Engineer: The target is peptidyl-prolyl cis-trans isomerase: MAGRVEAGAVVTIAYELRDADGALLDDEGASVAYLHGGHGGLFPKVEAALEGAGVGHELTLTLEPEDAFGDYDATLLRVESRDAFPEVLTEGMRFEGVPGDETQEGDGRIYTVTGIADEQVVVDGNHPLAGERLWFRCRVTDVRPATADEIRHGHAHGEHAPEDEAQDVDDDRR

The starting antibody Fv, numbered sequentially along its heavy (H:) and light (L:) chains, is: VH: QVQLKQSDAELVKPGASVKISCKASGYDDDLYLMHWVKQKPEQGLDWIGYIDAGWDSIKYNEKFKDKVTLTADKSSSTASMHLNSLTSEDSAVYFCKREYSGDDYWGQGTTLTVSS VL: DILMTQSHKFMSTSVGDRVSITCKASQDVFNDVAWYQQKPGRSPKVLIYSASKRYTGVPDRFTGSGSGTDFTLTISNVQSEDLTDYFCQQDFDNTITFGVGTKLELK

Computed backbone of the complex, before any changes:
């Protein structure tokens, strides 16, 4: 039952993920199961730090943008005409694509309103955590061999597994 | 601003025990770890361990596990390091340090002299 | 334990020169390396964190590079105030190991 974290294991962790201001990004008591071995279920730096660990192991890491959601891309910050946006507009509203850009090929991104002025609106197509330094800590609560189905599918199943298609690769912009 | 203020220098006899304290001010969360570091003049910096008040966890460098006990008192924002069975090898400057919001903070250091 | 090896205890240079101080980790530490400057009687002061990122207020002449196991601190246009001690540090998994330090001296 209690194995070691290695490729082909499903590992369950209790964890905290916080932003630079100390705000908790997932619910208190968050837990996840992932398939170890570079399948994308967890940040690679975290997987590397967990290699060889047993149940009860604790770790804490700082995740720079390159370890997490990537650098902020200033080219995804757009200033657009206010006229292209709904009459009722608030910071934090989200749009698929850039409403005022009739010539843009769709890039498939979600843009968030970050500034509103009389004639202009600022929208940002970055992941909300792009460019952010994150603080991560966890405790290993279970380690088991993956099933043949889990290996074939490349991700963990069952309790604590992220079952929605949002196996977190999921929501990239939410 | 975060500041780490350590207790005053100590002159003690071999075999005694001592407590070195580190009082934090300018922050109010338990997100960050408090580390302790030893520095002898002719030797570099040696990491002693950390205490994480948020998860009630402590980790020691194996080299120091029988020498040092780390504690923290959140009500006074003070972390402490207790050293036992002192010998001349324990004479050093001891620092507390932590990160907060991407910034690196060190105490001013506490000089411990163990002399007969 | 992850060892951090600085191969030179002392290095000689002149004001205005370019000098590089190296540090090698005994295993992959990703980008979890910092460089510290320490003047006599003072606490260490961080110059570089995450291998290559300059800490706030640190002059542009200080540059960090490397990843994995091989790391370098470069000081361009050395100033007289730079003639002091430098340590590398890893903190992968919040365990800390320091290099033994390199004292930069006037040639």
């Amino acid at each position: 039952m209690a194995g070691r974290v290695e490729a082909g294991a499903v590992v369950t962790i209790a964890y905290e993920l916080r932003d630079a201001d100390g705000a908790l990004l997932d619910d208190e008591g968050a837990s996840v199961a992932y398939l170890h071995g570079g399948h994308g279920g967890l940040f690679p730096k975290v997987e590397a730090a967990l290699e060889g660990a047993g149940v009860g192991h604790e770790l804490t890491l700082t995740l720079e943008p390159e370890d997490a959601f990537g650098d902020y891309d200033a080219t995804l910050l757009r200033v657009e005409s206010r006229d292209a946006f709904p009459e009722v507009l608030t910071e934090g509203m989200r749009f698929e694509g850039v409403p005022g850009d009739e010539t843009q090929e769709g890039d498939g991104r979600i843009y968030t309103v970050t500034g509103i002025a009389d004639e202009q609106v600022v929208v940002d197509g970055n992941h909300p955590l792009a460019g952010e330094r994150l603080w991560f800590r966890c405790r290993v609560t279970d380690v088991r061999p993956a099933t043949a189905d889990e290996i074939r599918h490349g991700h963990a199943h069952g309790e604590h597994a992220p079952e929605d298609e949002a196996q977190d690769v999921d929501d990239d912009r939410r | 601003q975060v500041q780490l203020k350590q207790s005053d220098a100590e002159l003690v006899k071999p075999g005694a025990s001592v407590k070195i304290s580190c009082k934090a001010s300018g922050y109010d969360d338990d997100l960050y770890l408090m580390h302790w570091v030893k520095q002898k003049p002719e030797q570099g910096l040696d990491w002693i361990g950390y205490i994480d008040a948020g998860w009630d966890s402590i980790k020691y460098n194996e080299k120091f596990k029988d020498k040092v006990t780390l504690t923290a008192d959140k009500s006074s924002s003070t972390a402490s390091m207790h050293l036992n069975s002192l010998t001349s090898e324990d004479s050093a400057v001891y620092f507390c340090k932590r990160e907060y919001s991407g910034d690196d903070y060190w105490g001013q250091g506490t000089t411990l002299t163990v002399s007969s | 334990d992850i060892l951090m090896t600085q191969s030179h205890k002392f290095m000689s240079t002149s004001v205005g020169d370019r000098v590089s101080i190296t540090c090698k980790a005994s295993q992959d530490v990703f980008n979890d390396v910092a460089w510290y400057q320490q003047k006599p009687g003072r606490s260490p002061k961080v110059l570089i964190y995450s291998a290559s990122k300059r800490y706030t207020g640190v002059p542009d002449r200080f540059t960090g590079s490397g990843s994995g196991t091989d790391f370098t601190l470069t000081i361009s246009n050395v100033q007289s105030e730079d003639l002091t001690d430098y340590f590398c540090q890893q903190d992968f998994d919040n365990t800390i190991t320091f290099g033994v330090g390199t004292k930069l001296e006037l040639k």

Analyst: All structures and outcomes here are computed predictions, not measurements.

Engineer: What do H:Trp55→Phe in CDR-H2 and L:Asn94→Asp in CDR-L3 do?

Analyst: Predicted affinity falls sharply. In the starting design, H:Trp55 lies against the target's strand residues Tyr15, Glu16 and Arg137 through Arg139, and hydrogen-bonds to Glu16. L:Asn94 bonds to the backbone of target Thr60. The variant cannot be placed reliably, so its contacts are unknown.

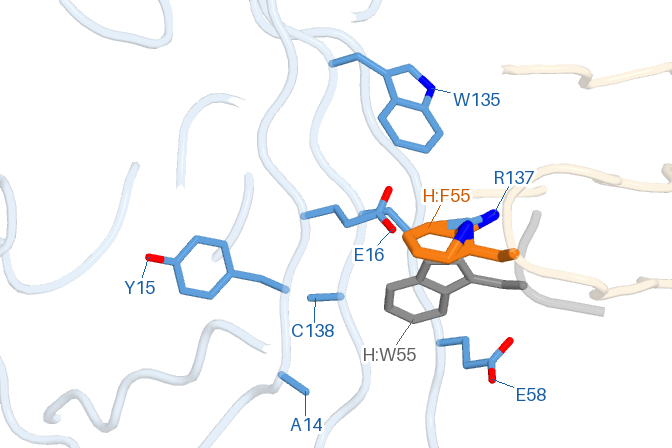
H:Trp55→Phe near Tyr15, Glu16 and Arg137, with the old side chain gray, the new one orange and target residues blue. The close-ups each come from a single predicted structure, whose polar contacts are dashed; the text counts only contacts that most of the models share.

Engineer: And H:Trp55→Phe with L:Asp32→Asn in CDR-L1?

Analyst: This is expected to be a weaker binder, again with an uncertain pose. Phenylalanine lacks tryptophan's hydrogen-bond donor, and neutral asparagine cannot keep L:Asp32's salt bridge to target Lys45. Either could matter.

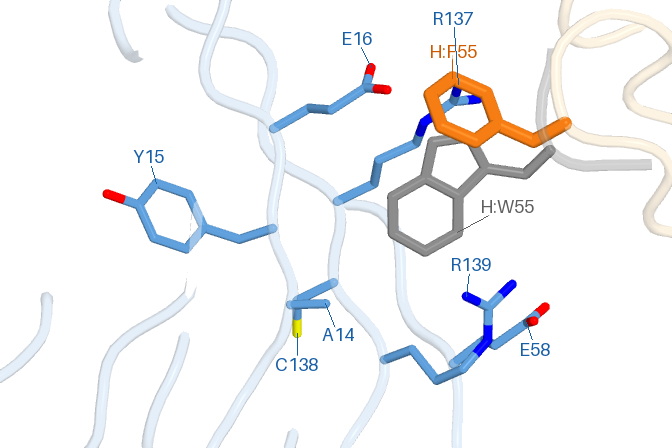
H:Trp55→Phe near Glu16 and Arg137, with the variant laid onto the earlier pose.

Engineer: What about H:Asp52→Trp and H:Gly54→Tyr, both in CDR-H2?

Analyst: They are expected to hurt badly. H:Asp52 forms a salt bridge with target Arg137, which H:Gly54 only grazes. Removing the charge and adding two bulky rings may crowd that spot, though no dependable pose confirms it.

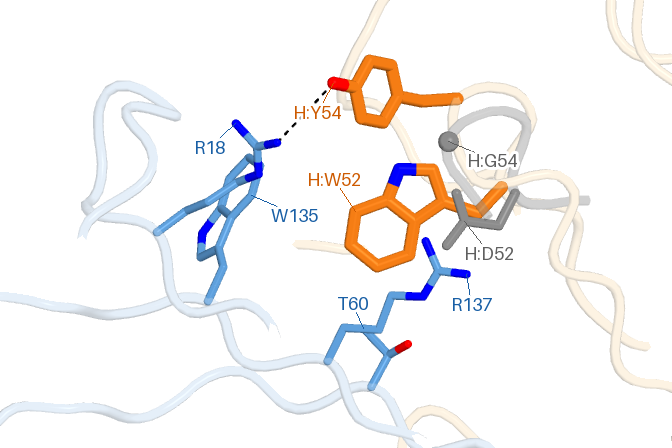
H:Asp52→Trp and H:Gly54→Tyr near Trp135 and Arg137.

Engineer: How does H:Trp55→Val fare with L:Phe30→Ser in CDR-L1?

Analyst: Predicted affinity drops steeply. L:Phe30 normally rests on the target's helical Lys45 and Ala48. Both changes replace large rings with small side chains, probably giving up buried surface, but the variant's placement is unresolved.

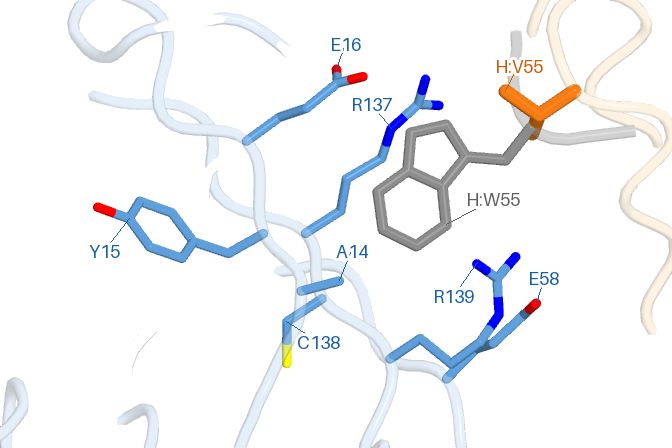
H:Trp55→Val near Glu16 and Arg137, with the variant laid onto the earlier pose.

Engineer: Suppose we take H:Leu31→Phe in CDR-H1 and L:Phe30→Leu?

Analyst: The prediction is a weaker binder, so the starting design remains the incumbent. H:Leu31 has no consistent target contact to lose. Leucine may cover Lys45 and Ala48 less well than L:Phe30 does, but without a trustworthy pose that is conjecture.

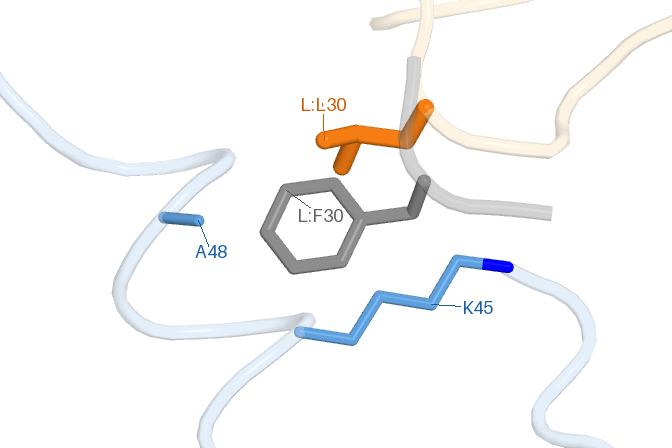
L:Phe30→Leu beside Lys45 and Ala48.

Engineer: What happens with H:Tyr100→Phe in CDR-H3 and L:Tyr49→Phe in the framework?

Analyst: Predicted affinity rises, and this becomes the incumbent. H:Tyr100 has no stable contact, whereas H:Phe100 settles against target Arg18, Gly22 and Trp135. L:Phe49 leans on Arg133, which the tyrosine only brushes. Shedding the hydroxyls may let the rings sit closer, although L:Lys53 loses its salt bridge to target Glu64.

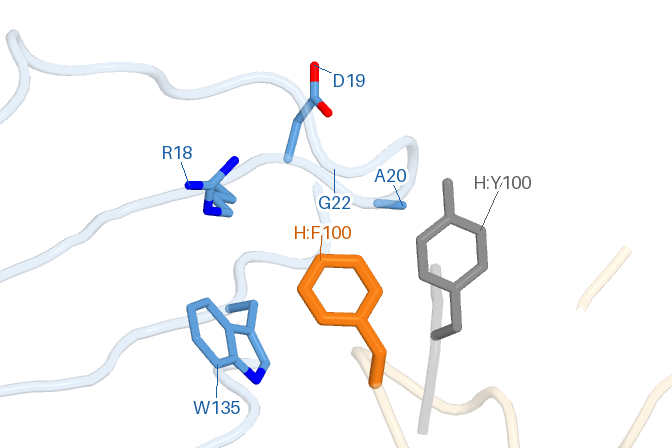
H:Tyr100→Phe near Arg18, Gly22 and Trp135, with the old binder laid onto the new pose.

Engineer: From there, H:Trp55→Tyr and L:Asn31→Thr in CDR-L1?

Analyst: Expect a much weaker binder. Tyrosine keeps most of the strand contacts but loses Glu16. Threonine gives up L:Asn31's hydrogen bonds to target Lys45 and Asp67, and L:Lys53 loses its salt bridge to Glu66. Several polar links disappear together, so the cost cannot be apportioned.

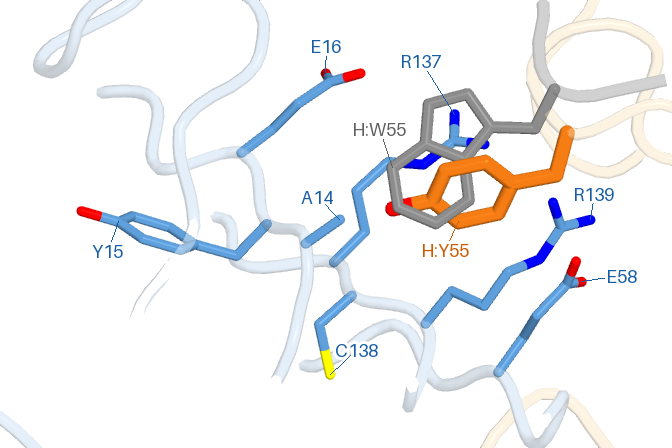
H:Trp55→Tyr near Glu16, Glu58 and Arg137.

Engineer: How about H:Ser101→Ala in CDR-H3 with L:Lys53→Arg in CDR-L2?

Analyst: The pair is expected to help, and both carry forward. Lysine forms a salt bridge only with Glu66, while arginine's broader charged group reaches Glu64 too. That plausibly outweighs its closeness to the target's positive Arg133 and the loss of L:Asn94's bond to Thr60. H:Ala101 makes only glancing contacts, as serine does, so its share is unclear.

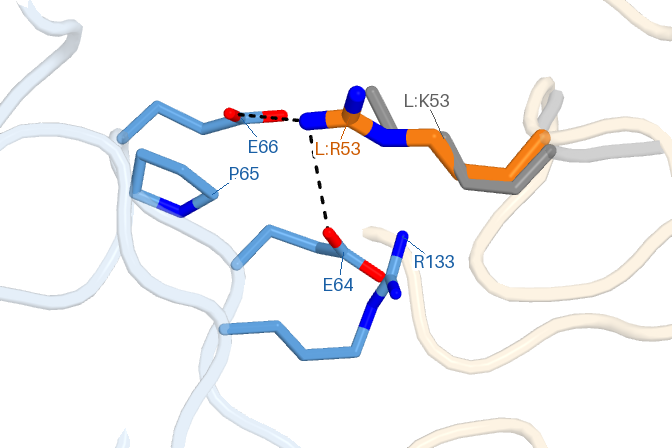
L:Lys53→Arg near Glu64, Glu66 and Arg133.

Engineer: And L:Asp32→Gln with L:Ser50→Val in CDR-L2?

Analyst: Predicted affinity falls. Glutamine reaches target Leu61 but reduces the Lys45 salt bridge to a hydrogen bond. Valine touches Thr62 and Glu64, yet cannot make serine's hydrogen bond to Glu64, and L:Arg53 loses its Glu66 bridge. Extra packing apparently doesn't repay these polar losses.

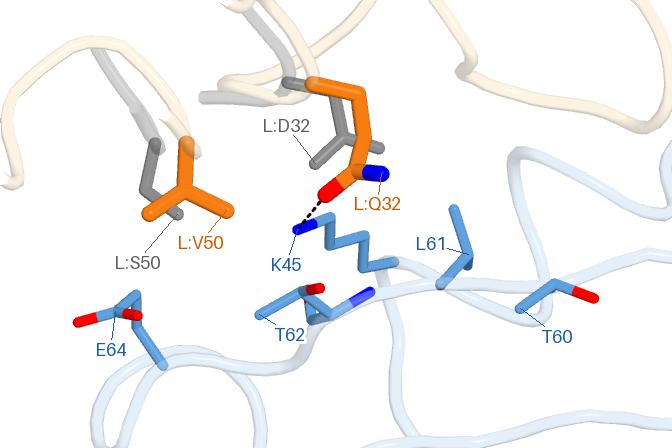
L:Asp32→Gln and L:Ser50→Val near Lys45, Leu61, Thr62 and Glu64.

Engineer: What does H:Trp55→Phe do alongside the reversion L:Phe49→Tyr?

Analyst: It gives a far weaker predicted binder. L:Tyr49 keeps the Arg133 contact and adds a hydrogen bond. H:Phe55 still covers Arg137 through Arg139 but loses Tyr15 and Glu16. As with tyrosine at this position, Glu16 goes unbonded, suggesting that tryptophan's reach and ring NH matter, though the reversion may contribute.

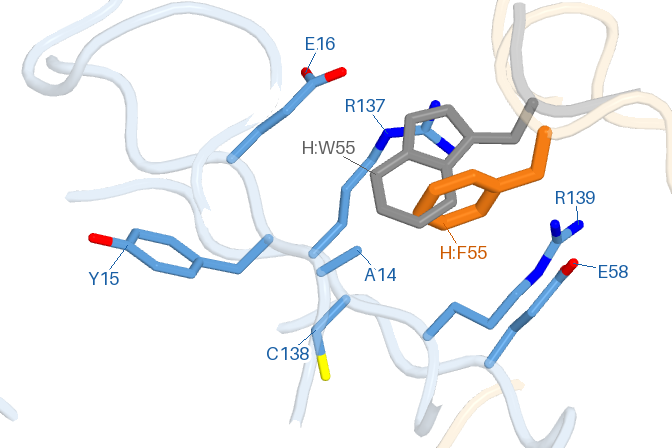
H:Trp55→Phe near Tyr15, Glu16 and Arg137.

Engineer: What comes of L:Asp32→Glu and L:Asn94→Gly?

Analyst: This is expected to be a stronger binder and takes over as incumbent. Glutamate keeps the Lys45 salt bridge, while its extra carbon lets it pack against Lys45 and Leu61 and hydrogen-bond to Thr62's backbone. It offers glutamine's length with aspartate's charge. L:Gly94 largely gives up asparagine's contacts with target Glu58 and Leu59, but neighboring L:Asp93 gains a backbone bond to His57. At target Trp135, H:Ala101 replaces H:Phe100.

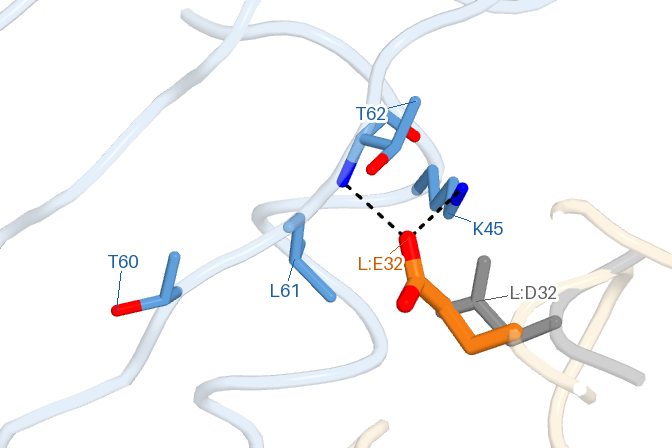
L:Asp32→Glu near Lys45, Leu61 and Thr62.

Engineer: Next, H:Phe100→Asp and L:Arg53→Asn?

Analyst: Those are expected to hurt. Aspartate finds no lasting contact where the ring lies against Arg18 and Gly22. Asparagine hydrogen-bonds to Glu64 and Arg133 but forfeits both salt bridges. Removing the repulsion from Arg133 seems insufficient compensation.

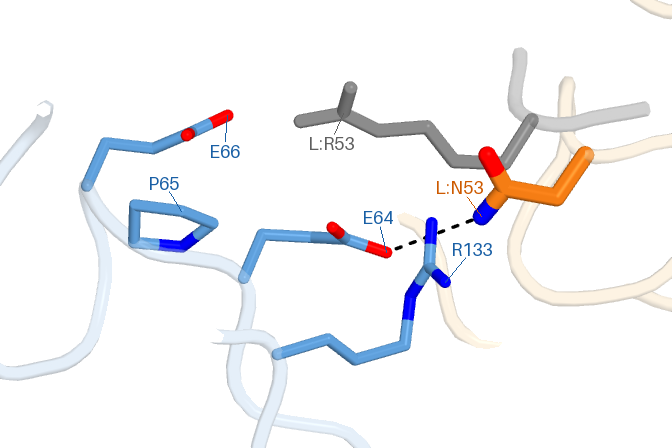
L:Arg53→Asn near Glu64, Glu66 and Arg133.

Engineer: And H:Ala101→Ser with L:Phe92→Tyr in CDR-L3?

Analyst: Predicted affinity falls a long way. Both hydroxyl-bearing residues find target backbone partners: Asp19 for serine, Ala48 and Ala49 for tyrosine. However, L:Phe92's packing on Ala48 goes, as do the L:Asn31 bond to Asp67 and the L:Arg53 bridge to Glu66. Accommodating the new bonds may disturb existing ones.

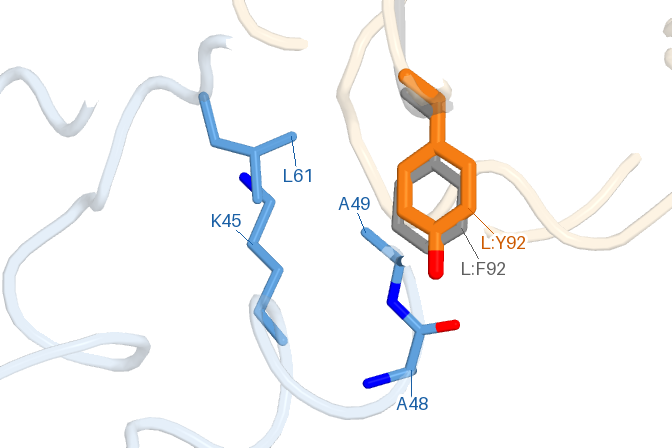
L:Phe92→Tyr near Ala48 and Ala49.

Engineer: What about H:Tyr50→Thr in CDR-H2 and L:Asp91→Asn in CDR-L3?

Analyst: Predicted affinity is essentially unchanged, and the incumbent stays. Threonine loses tyrosine's hydrogen bond to Glu58, while H:Phe100 gains contact with target Ala20 and Trp135, perhaps offsetting that. Either residue at L:91 just skims Thr60 and Leu61.

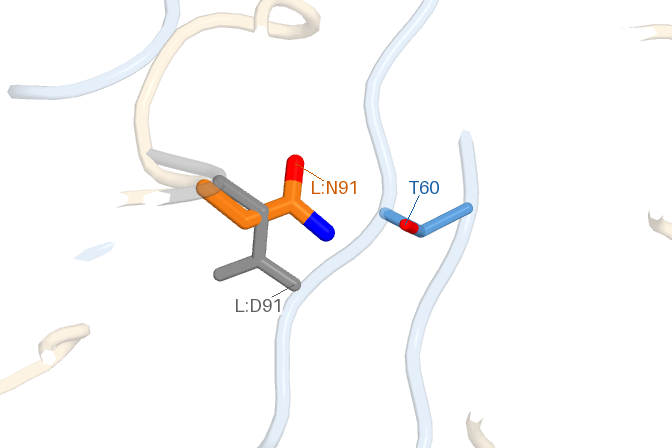
L:Asp91→Asn beside Thr60.

Engineer: How do H:Leu33→Asn in CDR-H1 and H:Phe100→Tyr fare?

Analyst: A weaker binder is expected. Leucine nestles against Trp135 and Arg137, which polar asparagine hardly reaches. H:Tyr100 touches Trp135 instead of Arg18 and Gly22, and H:Ala101 loses Trp135. This patch appears to prefer nonpolar side chains.

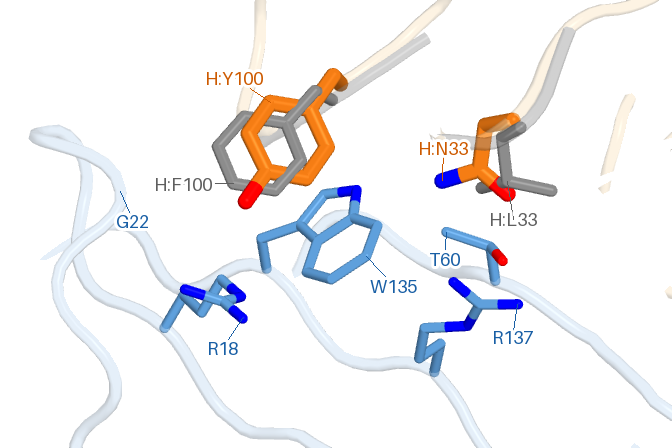
H:Phe100→Tyr and H:Leu33→Asn near Arg18, Gly22, Trp135 and Arg137.

Engineer: And L:Phe30→Gly with L:Asp93→Gly in CDR-L3?

Analyst: They are expected to hurt severely. L:Gly93 retains the bond to His57, which needs only backbone. L:Gly30 leaves Lys45 and Ala48 without the ring, and neighboring L:Asn31 and L:Glu32 lose their bonds to Asp67 and Thr62. The ring may steady its whole loop, though either glycine could add costly flexibility.

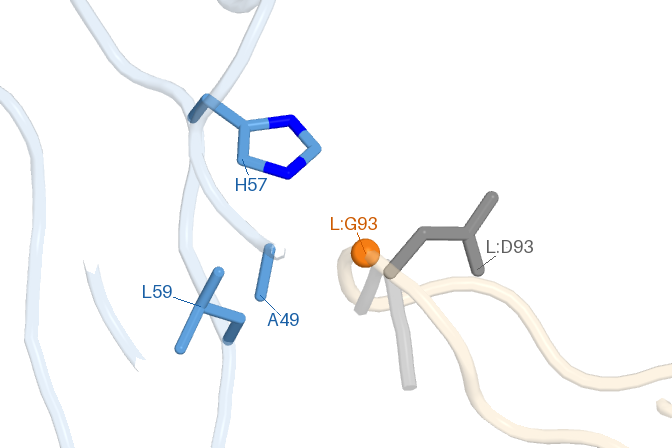
L:Asp93→Gly near Ala49, His57 and Leu59.

Engineer: What of H:Trp55→Gln and H:Lys59→Arg, both in CDR-H2?

Analyst: Predicted affinity plunges, and no credible pose emerges. H:Lys59 has only marginal contact with His57 and Glu58, making tryptophan the likelier loss. Glutamine can donate a hydrogen bond but lacks a broad ring to lay across the strands.

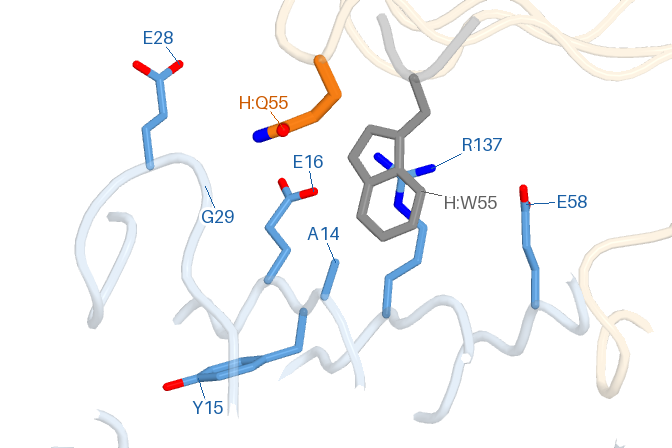
H:Trp55→Gln near Glu16, Glu58 and Arg137.

Engineer: Which design is best overall?

Analyst: The incumbent carrying H:Tyr100→Phe, H:Ser101→Ala, L:Asp32→Glu, L:Tyr49→Phe, L:Lys53→Arg and L:Asn94→Gly. It is expected to be a much stronger binder than the start, and its interface is modelled with confidence.

Its sequence is: VH: QVQLKQSDAELVKPGASVKISCKASGYDDDLYLMHWVKQKPEQGLDWIGYIDAGWDSIKYNEKFKDKVTLTADKSSSTASMHLNSLTSEDSAVYFCKREFAGDDYWGQGTTLTVSS VL: DILMTQSHKFMSTSVGDRVSITCKASQDVFNEVAWYQQKPGRSPKVLIFSASRRYTGVPDRFTGSGSGTDFTLTISNVQSEDLTDYFCQQDFDGTITFGVGTKLELK

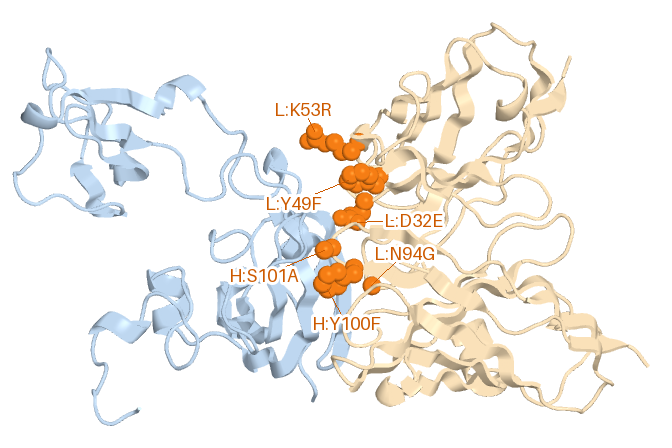
The final complex, with the target pale blue, the binder pale orange and side chains that differ from the start as orange spheres.

Engineer: What does this target want from a binder?

Analyst: Since the changes come in pairs, individual roles are inferred. On the target's strands, the predictions favor H:Trp55 reaching from Glu16 to Arg139, with acidic H:Asp52 against Arg137. Every variant replacing that tryptophan has lower predicted affinity. Nonpolar H:Leu33, H:Phe100 and H:Ala101 suit the patch around Arg18 and Trp135.

On the light chain, they favor phenylalanines at L:30 and L:92 against the helical Lys45, Ala48 and Ala49, and at L:49 against Arg133. Charges should be complementary and long enough to reach: L:Glu32 for Lys45, and L:Arg53 for Glu64 and Glu66. L:Asn31 and L:Ser50 supply supporting hydrogen bonds.

The predictions argue against shrinking the anchoring rings, neutralizing salt bridges, crowding Arg137, or adding polar groups where nonpolar side chains already fit, even when that creates a new hydrogen bond.